The antibody covered a largely helical surface of its target, running from an acidic patch, across a short lysine-bearing loop, to a cluster of aromatic and aliphatic side chains. The target was an excisionase-family DNA binding domain-containing protein from Sphingobacteriaceae.

Target sequence: MENIILTSIDIDSLEKIIKNSVAAAIASSIPETTSKDNEQTFSISELAEYLKVTKATIHAYKKRGVFKFYQTGRTVYFIKSEVDAALKIENNKK

Starting antibody Fv: VH: EVQLQESGPSLVKPSQTLSLTCSVTGDSKGPATYNWIRKFPGNKLEYMGYIDFLGDPNYNPSLKSRISITRDTSKNQYYLQLNSVTTEDTATYYCARQEVGSYFDYWGQGTTLTVSS VL: DVLMTQTPLSLPVSLGDQASISCRSSQSLLDSDGNNYLEWYLQKPGQSPKLLIYKASNRLSGVPDRFSGSGSGTDFTLKISRVEAEDLGVYYCFQHFSSPWTFGAGTKLELK

Structure prediction before any mutation:
């Protein structure tokens, strides 16, 4: 049999405790950078800007398989986390 | 922190080959694209070409087969070669480093080349 | 090649004036991703060019907010709300939408 005694906490203090606990749980459960980075995509032009190269160079990368690409209809896109992983591998070959 | 310095001859005769070096110092280990740009007398700028993070060059077609951009990553140096120069190639030459994924760019101070008999 | 036409080529000002520099491209720099691939550079005397504005309207970190870029497609403008002595030099627009990448001819911002 559980007994719950709430004798020394006013409603305003309890409300603050609950709000702070909920805010902390939300903040700890939403990893901003990991979720955003894993889902961020580039168009061909966005990847060209990201790498500081021409669109023609991105098309050459596509043909060579430098980065994995995806296609929905006529739209080609790249996943940022996969691009960054490939960049890290190539930079380490120096 | 990253520093670029162009070096090479200040005077070259017509029909000769210009060779310039961009030496990179500081913390420059991330992937980047290295560019060559020149400024003519009268302040006109021309984009000459780049070498990408894979070491593959891309050239302005106006320079056709005269231009070569190469690198030596062990020395952290980037090279411009321009063949068969004329007085119209007289300019200040810049190298520039553009970091992948950001807008940080680093430029050398430029080196002035005169093509004259 | 994309022709970049800057006007004026020379812009004499007094300190504290507003300044406006126009750049027109011979083809649209607006991609289907919604971005304009247009940059603005300043070259001060004795210095290398420095990036001010990217994607037509975004100030690079550390660039004063008196600089603003606007426009889309083929017509772009750089405005300086109150010209200071450190703003003097040559301003270039630069397109990196279509190869070869090309600069405008420059606008010299100078004291009257």
């Amino acid at each position: 049999m559980e007994n719950i005694i709430l004798t020394s906490i006013d409603i305003d203090s309890l409300e603050k405790i609950i709000k702070n606990s909920v805010a902390a749980a939300i903040a700890s459960s939403i990893p901003e950078t990991t979720s955003k980075d894993n889902e961020q995509t580039f168009s061909i032009s966005e990847l060209a800007e990201y790498l500081k190269v021409t669109k023609a160079t991105i098309h050459a990368y596509k043909k060579r398989g430098v980065f994995k690409f995806y296609q929905t209809g006529r739209t080609v896109y790249f996943i940022k986390s996969e691009v960054d992983a490939a960049l890290k591998i190539e930079n380490n070959k120096k | 922190e990253v520093q670029l310095q162009e070096s090479g001859p200040s005077l070259v005769k017509p029909s000769q080959t210009l060779s310039l070096t961009c030496s990179v110092t500081g913390d420059s280990k991330g992937p980047a694209t290295y560019n060559w740009i020149r400024k003519f007398p009268g302040n006109k700028l021309e984009y000459m070409g780049y070498i990408d993070f894979l070491g593959d060059p891309n050239y302005n077609p106006s320079l056709k087969s005269r231009i070569s951009i190469t690198r030596d990553t062990s020395k952290n140096q980037y090279y411009l070669q321009l063949n068969s120069v004329t007085t119209e190639d007289t300019a200040t030459y810049y190298c520039a480093r553009q970091e992948v994924g950001s807008y940080f760019d680093y430029w050398g101070q430029g080196t002035t080349l005169t093509v004259s008999s | 090649d994309v022709l970049m036409t800057q006007t004026p080529l020379s812009l004499p000002v007094s300190l504290g004036d507003q300044a406006s520099i126009s750049c027109r491209s011979s083809q649209s720099l607006l991609d289907s991703d919604g971005n304009n691939y247009l940059e603005w550079y300043l070259q001060k005397p004795g210095q290398s060019p420095k990036l001010l504005i990217y994607k037509a309207s975004n100030r690079l970190s550390g660039v004063p907010d008196r600089f603003s870029g606007s426009g889309s497609g083929t017509d772009f403008t750089l405005k300086i709300s109150r010209v200071e002595a450190e703003d003097l030099g040559v301003y270039y627009c630069f397109q990196h939408f279509s190869s070869p990448w090309t600069f405008g001819a420059g606008t010299k911002l100078e004291l009257k």

Numbering is sequential along each chain. The light chain lay mainly against target S45, E46 and E49, while the heavy chain reached from target E49 over K52 and T54 to the cluster of Y61, V66, F67 and L87. All structures and binding outcomes here were predicted computationally, and experiments might tell a different story.

The first candidate carried heavy-chain P31I+L54R, and predicted affinity fell far below that of the starting design, which remained the incumbent. In CDR-H1, the proline had rested against target N91; in CDR-H2, the leucine had packed against target Y61, V66 and E90. The variant could not be placed reliably. Arginine may have been a poor match for a partly hydrophobic site near target R64, and removing proline may have loosened its loop.

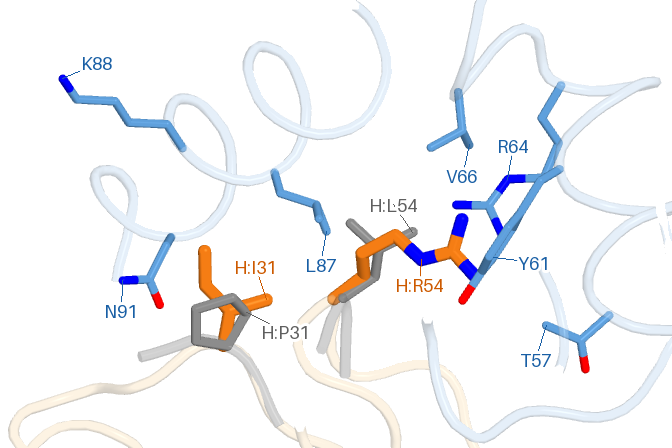
Heavy-chain P31I+L54R is laid onto the incumbent's pose, with old side chains in gray, new ones in orange, and target residues including Y61, R64, V66 and N91 in blue. Throughout, dashed lines are the polar contacts of just the one model drawn; some don't hold up in repeat predictions, and the text doesn't count them.

With heavy-chain P31K+F53V, predicted affinity also fell steeply, and no dependable binding geometry emerged. The CDR-H2 phenylalanine had lain among target Y61, F67, L87 and E90. Valine is hydrophobic but probably too short to span that cluster, although its effect could not be separated from that of the lysine.

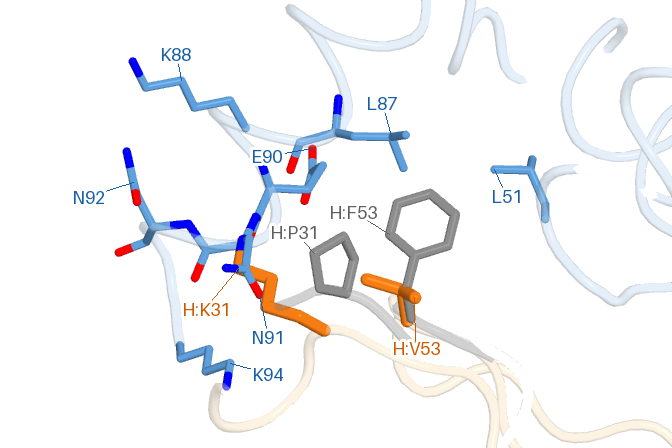
Heavy-chain P31K+F53V is overlaid on the incumbent's pose near target L51, L87, E90 and N91.

Heavy-chain Y50L + light-chain W101F raised predicted affinity and became the incumbent. The CDR-H2 tyrosine had packed against target V53 and T54 and hydrogen-bonded to T54 and T57, whereas leucine only grazed target K52 and V53. In CDR-L3, phenylalanine kept tryptophan's contact with target T54 but lost V53. Elsewhere, light-chain D33 gained packing against target S43, and light-chain Y37 a hydrogen bond to the backbone of target E46. The losses at the edited sites did not explain the rise, and neither edit could be credited alone.

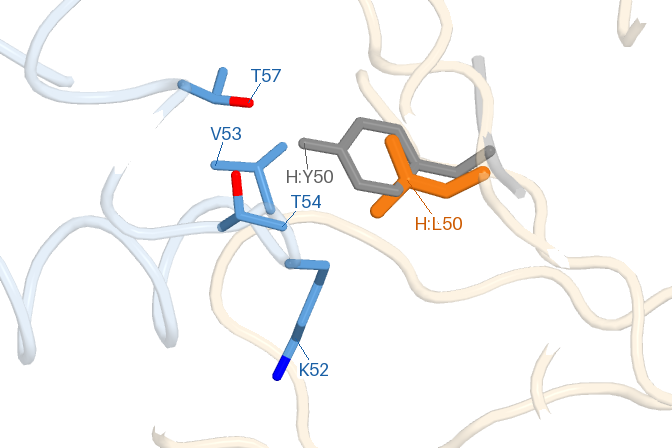
Heavy-chain Y50L is shown with target K52, V53, T54 and T57.

The pairing of heavy-chain Y103R + light-chain D33G left predicted affinity about level, so the incumbent stayed. In CDR-H3, arginine replaced tyrosine's hydrogen bond and packing at target E49 with a salt bridge, but also brought positive charge near target K52. In CDR-L1, glycine gave up contacts with target S43 and E46 and removed an acid beside E46, only for light-chain D31 to approach that same glutamate. The electrostatic gains and costs may have cancelled.

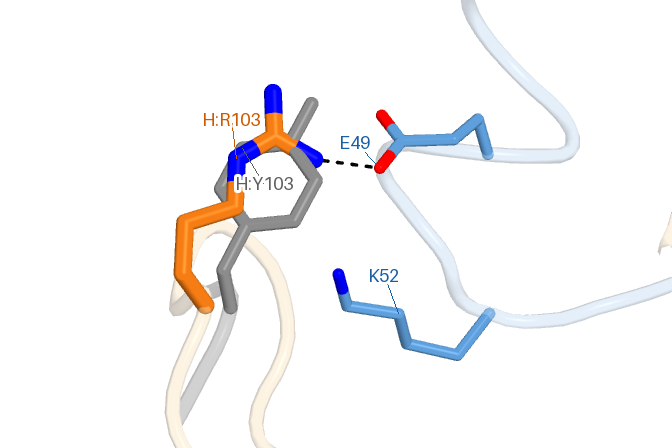
Heavy-chain Y103R appears beside target E49 and K52.

When heavy-chain T33D+S102D was tried, predicted affinity fell sharply and the complex became uncertain. The CDR-H1 threonine had hydrogen-bonded to the backbone of target L51 and packed against K52, and the CDR-H3 serine had bonded to that lysine through its own backbone. Acids near a lysine can look attractive, but these may have been costly to strip of water, especially with target E49 nearby.

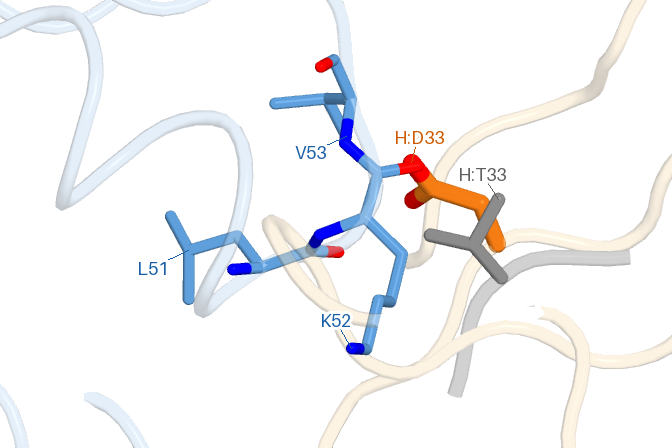
Heavy-chain T33D is superimposed on the incumbent's pose beside target L51, K52 and V53.

Light-chain Y37P+F101L produced a large fall in predicted affinity. The CDR-L1 tyrosine had packed against target S45 and E49 and bonded to the E46 backbone; proline scarcely reached E49, and leucine made only glancing contact with target T54. Other interactions vanished too, including a hydrogen bond from light-chain N35 to target E46. Proline may have distorted the loop, or the missing CDR-L3 ring may have mattered.

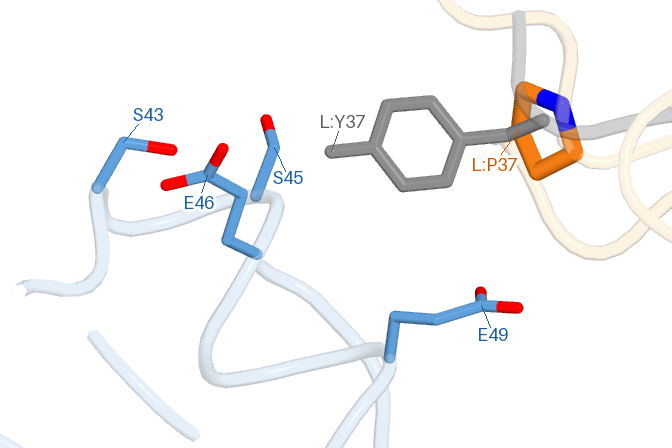
Light-chain Y37P is shown with target S43, S45, E46 and E49.

For heavy-chain L54W + light-chain D33N, predicted affinity fell far below the incumbent's, with no trustworthy placement. Tryptophan may have been too bulky for the leucine's site against target Y61, V66 and E90. Asparagine was the milder substitution, removing a charge near target E46 while preserving shape, but this pair could not apportion the loss.

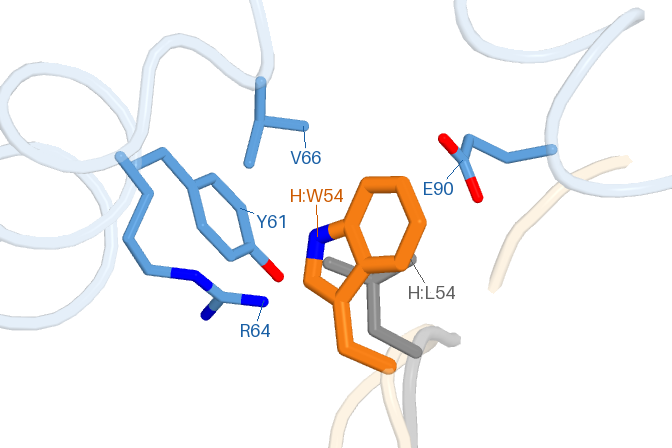
Heavy-chain L54W is laid onto the incumbent's pose among target Y61, R64, V66 and E90.

Another candidate combined heavy-chain P31L+F53L, and its predicted affinity fell heavily. The proline had only brushed target L87 and N91 in the incumbent, while the phenylalanine had been seated against target Y61, F67, L87 and E90. The new contacts could not be established. Leucine may have failed to reproduce the ring's flat face, the proline's backbone restraint, or both.

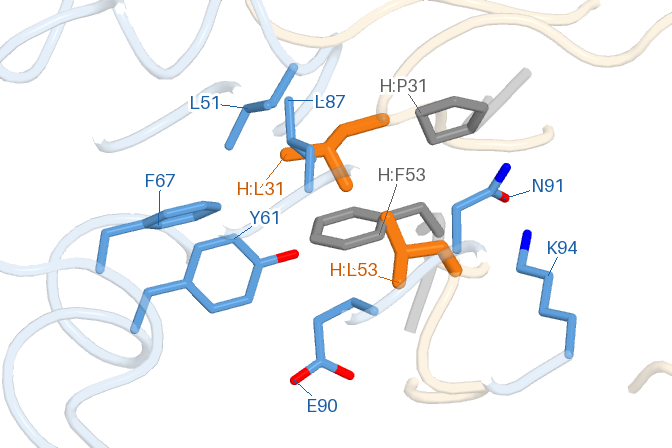
Heavy-chain P31L+F53L is overlaid on the incumbent's pose near target Y61, F67, L87 and N91.

Heavy-chain F53L+G101S likewise sent predicted affinity far down and left the binding geometry unresolved. Here the ring was lost with the CDR-H1 proline intact, which added to the suspicion that the ring mattered. Yet the CDR-H3 glycine had made a backbone-to-backbone hydrogen bond with target Y50, and so close an approach may have left no room for serine.

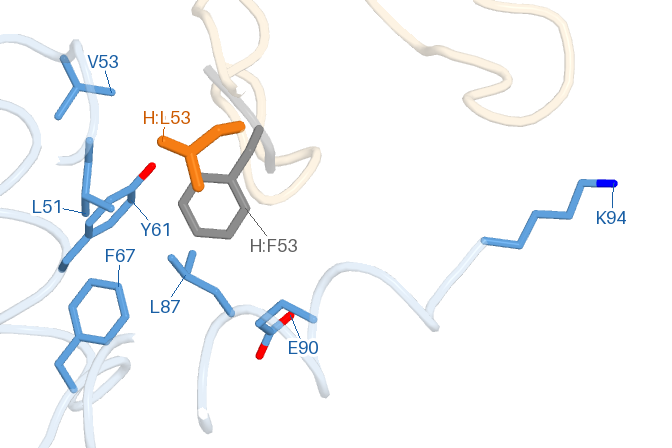
Heavy-chain F53L appears with target Y61, F67, L87 and E90.

With heavy-chain P31R+L50S, the fall in predicted affinity was again large, and the antibody found no convincing position. Both replaced residues had touched the target only lightly, proline at L87 and N91 and leucine at K52 and V53, so lost contacts explained little. They may instead have supported the shape of the antibody's own loops.

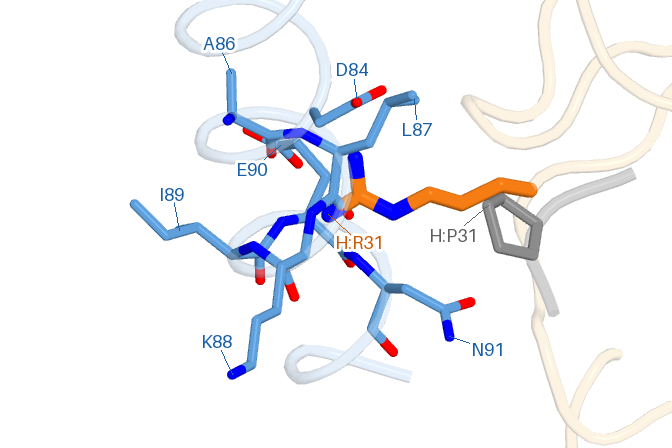
Heavy-chain P31R is superimposed on the incumbent's pose near target L87, K88, E90 and N91.

Light-chain D33E+Y37F lowered predicted affinity greatly. Glutamate kept a negative charge beside target E46 while losing aspartate's hydrogen bond and packing at target S43. Phenylalanine still lay against target S45 and E49 but no longer bonded to the E46 backbone. Hydrogen bonds from light-chain D31 to target S45 and heavy-chain K29 to target N91 also disappeared. New heavy-chain packing at target V53 and T54 apparently could not offset these polar losses, conservative though both edits looked.

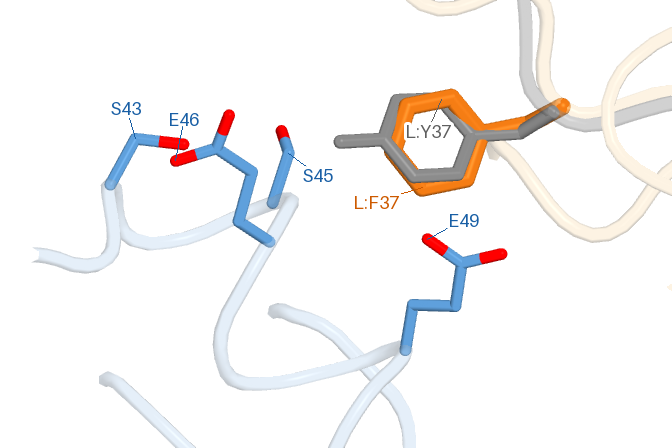
Light-chain Y37F is shown beside target S43, S45, E46 and E49.

After light-chain D31E+Y37T, predicted affinity was essentially unchanged, and the incumbent was kept. In CDR-L1, the longer glutamate traded a hydrogen bond to target S45 for a salt bridge with target K55. Threonine surrendered nearly all of tyrosine's contacts, just skimming target E49. The salt bridge may have compensated; in this pairing, at least, the ring was dispensable.

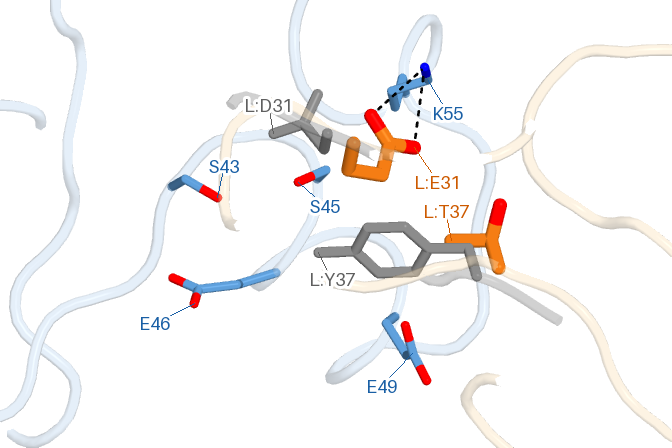
Light-chain D31E+Y37T appears with target S45, E46, E49 and K55.

Heavy-chain L54T + light-chain D33A brought a steep fall in predicted affinity, with no reliable picture of the complex. Threonine, shorter and more polar than leucine, probably covered target Y61 and V66 poorly. Alanine could not supply aspartate's side-chain hydrogen bond to target S43, but glycine had been tolerated there in another pairing, making the heavy-chain edit the stronger suspect.

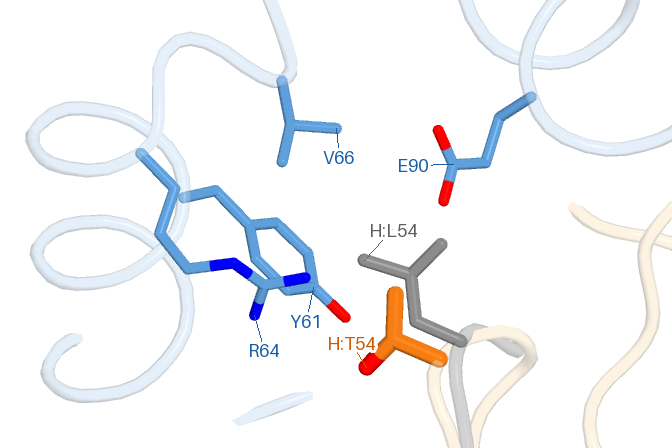
Heavy-chain L54T is shown among target Y61, R64, V66 and E90.

With heavy-chain L50Y + light-chain D33N, predicted affinity rose, and this candidate became the incumbent. The restored tyrosine again packed against target V53 and T54, hydrogen-bonding to T57 and to both the side chain and backbone of T54. Asparagine let go of target S43 but replaced a like-charge encounter at target E46 with a hydrogen bond. Either change could have helped, even though light-chain D31 and Y37 lost hydrogen bonds and D31 now lay near target E46. The result also pointed to tryptophan as the likelier problem when light-chain D33N had accompanied heavy-chain L54W.

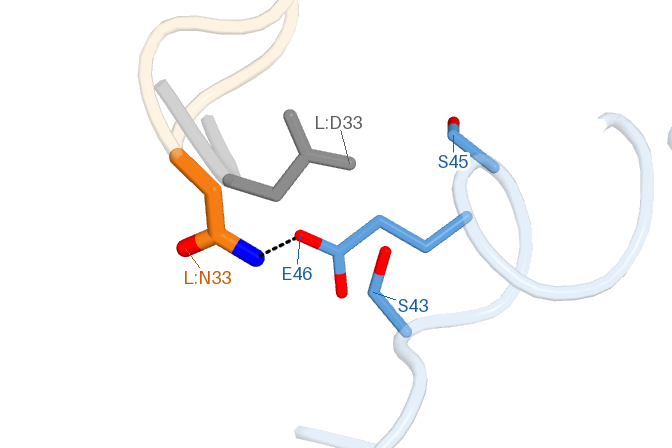
Light-chain D33N appears beside target S43, S45 and E46.

On introducing heavy-chain Y50L+S102G, predicted affinity fell, and the incumbent held. Leucine still met target V53 but lacked tyrosine's hydrogen bonds to T54 and T57, although heavy-chain N58 gained a bond to target T54. Glycine preserved serine's backbone bond to target K52. The lost tyrosine contacts offered the more visible explanation, but a more flexible CDR-H3 could also have contributed.

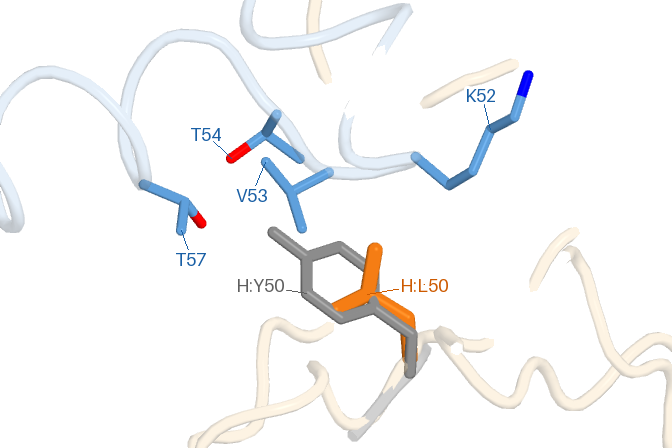
Heavy-chain Y50L is drawn with target K52, V53, T54 and T57.

Light-chain H96N+F101W held predicted affinity roughly steady and was not adopted. In CDR-L3, asparagine retained little of histidine's packing against target E49, while tryptophan regained target V53 alongside T54. The two changes may have offset each other, or neither may have mattered much.

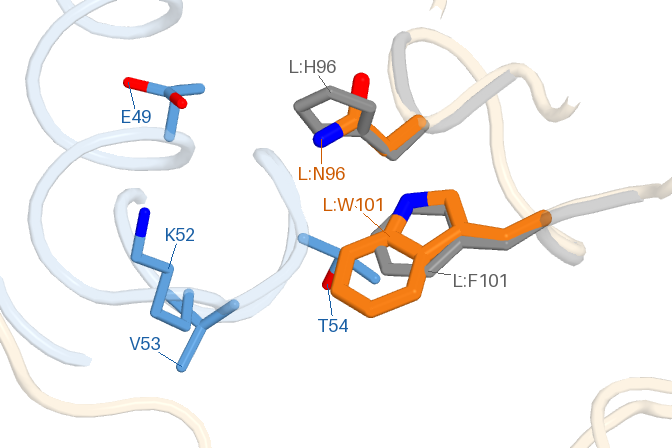
Light-chain H96N+F101W is shown with target E49, K52, V53 and T54.

The best design overall differed from the start only by light-chain D33N+W101F, heavy-chain Y50 having been removed and then restored. Its predicted affinity was far above the starting design's, and its interface was modelled with confidence.

Final antibody Fv: VH: EVQLQESGPSLVKPSQTLSLTCSVTGDSKGPATYNWIRKFPGNKLEYMGYIDFLGDPNYNPSLKSRISITRDTSKNQYYLQLNSVTTEDTATYYCARQEVGSYFDYWGQGTTLTVSS VL: DVLMTQTPLSLPVSLGDQASISCRSSQSLLDSNGNNYLEWYLQKPGQSPKLLIYKASNRLSGVPDRFSGSGSGTDFTLKISRVEAEDLGVYYCFQHFSSPFTFGAGTKLELK

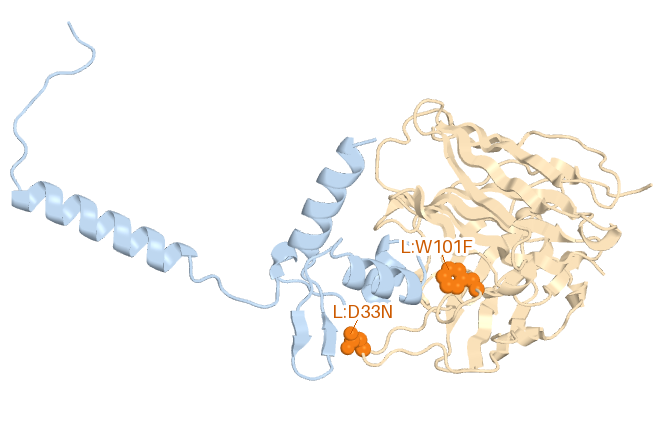
The final complex is shown with the target in pale blue, the antibody in pale orange, and light-chain D33N+W101F as orange spheres.

Because every edit came in a pair, preferences at single positions remained inferences. The predictions favored an aromatic ring at heavy-chain 53 and a medium-sized aliphatic side chain at heavy-chain 54, together covering target Y61, V66, F67 and L87, with proline kept at heavy-chain 31. Around target K52, they favored keeping the small, neutral heavy-chain T33, G101 and S102. Target T54 was best served by heavy-chain Y50, offering both a ring and a hydroxyl, and by an aromatic residue at light-chain 101. Facing target E46, the favored choice at light-chain 33 was a neutral hydrogen-bond donor, asparagine. The predictions argued against a longer acid there, proline at light-chain 37, paired acids at heavy-chain 33 and 102, and shrinking, enlarging or charging the hydrophobic tip of CDR-H2.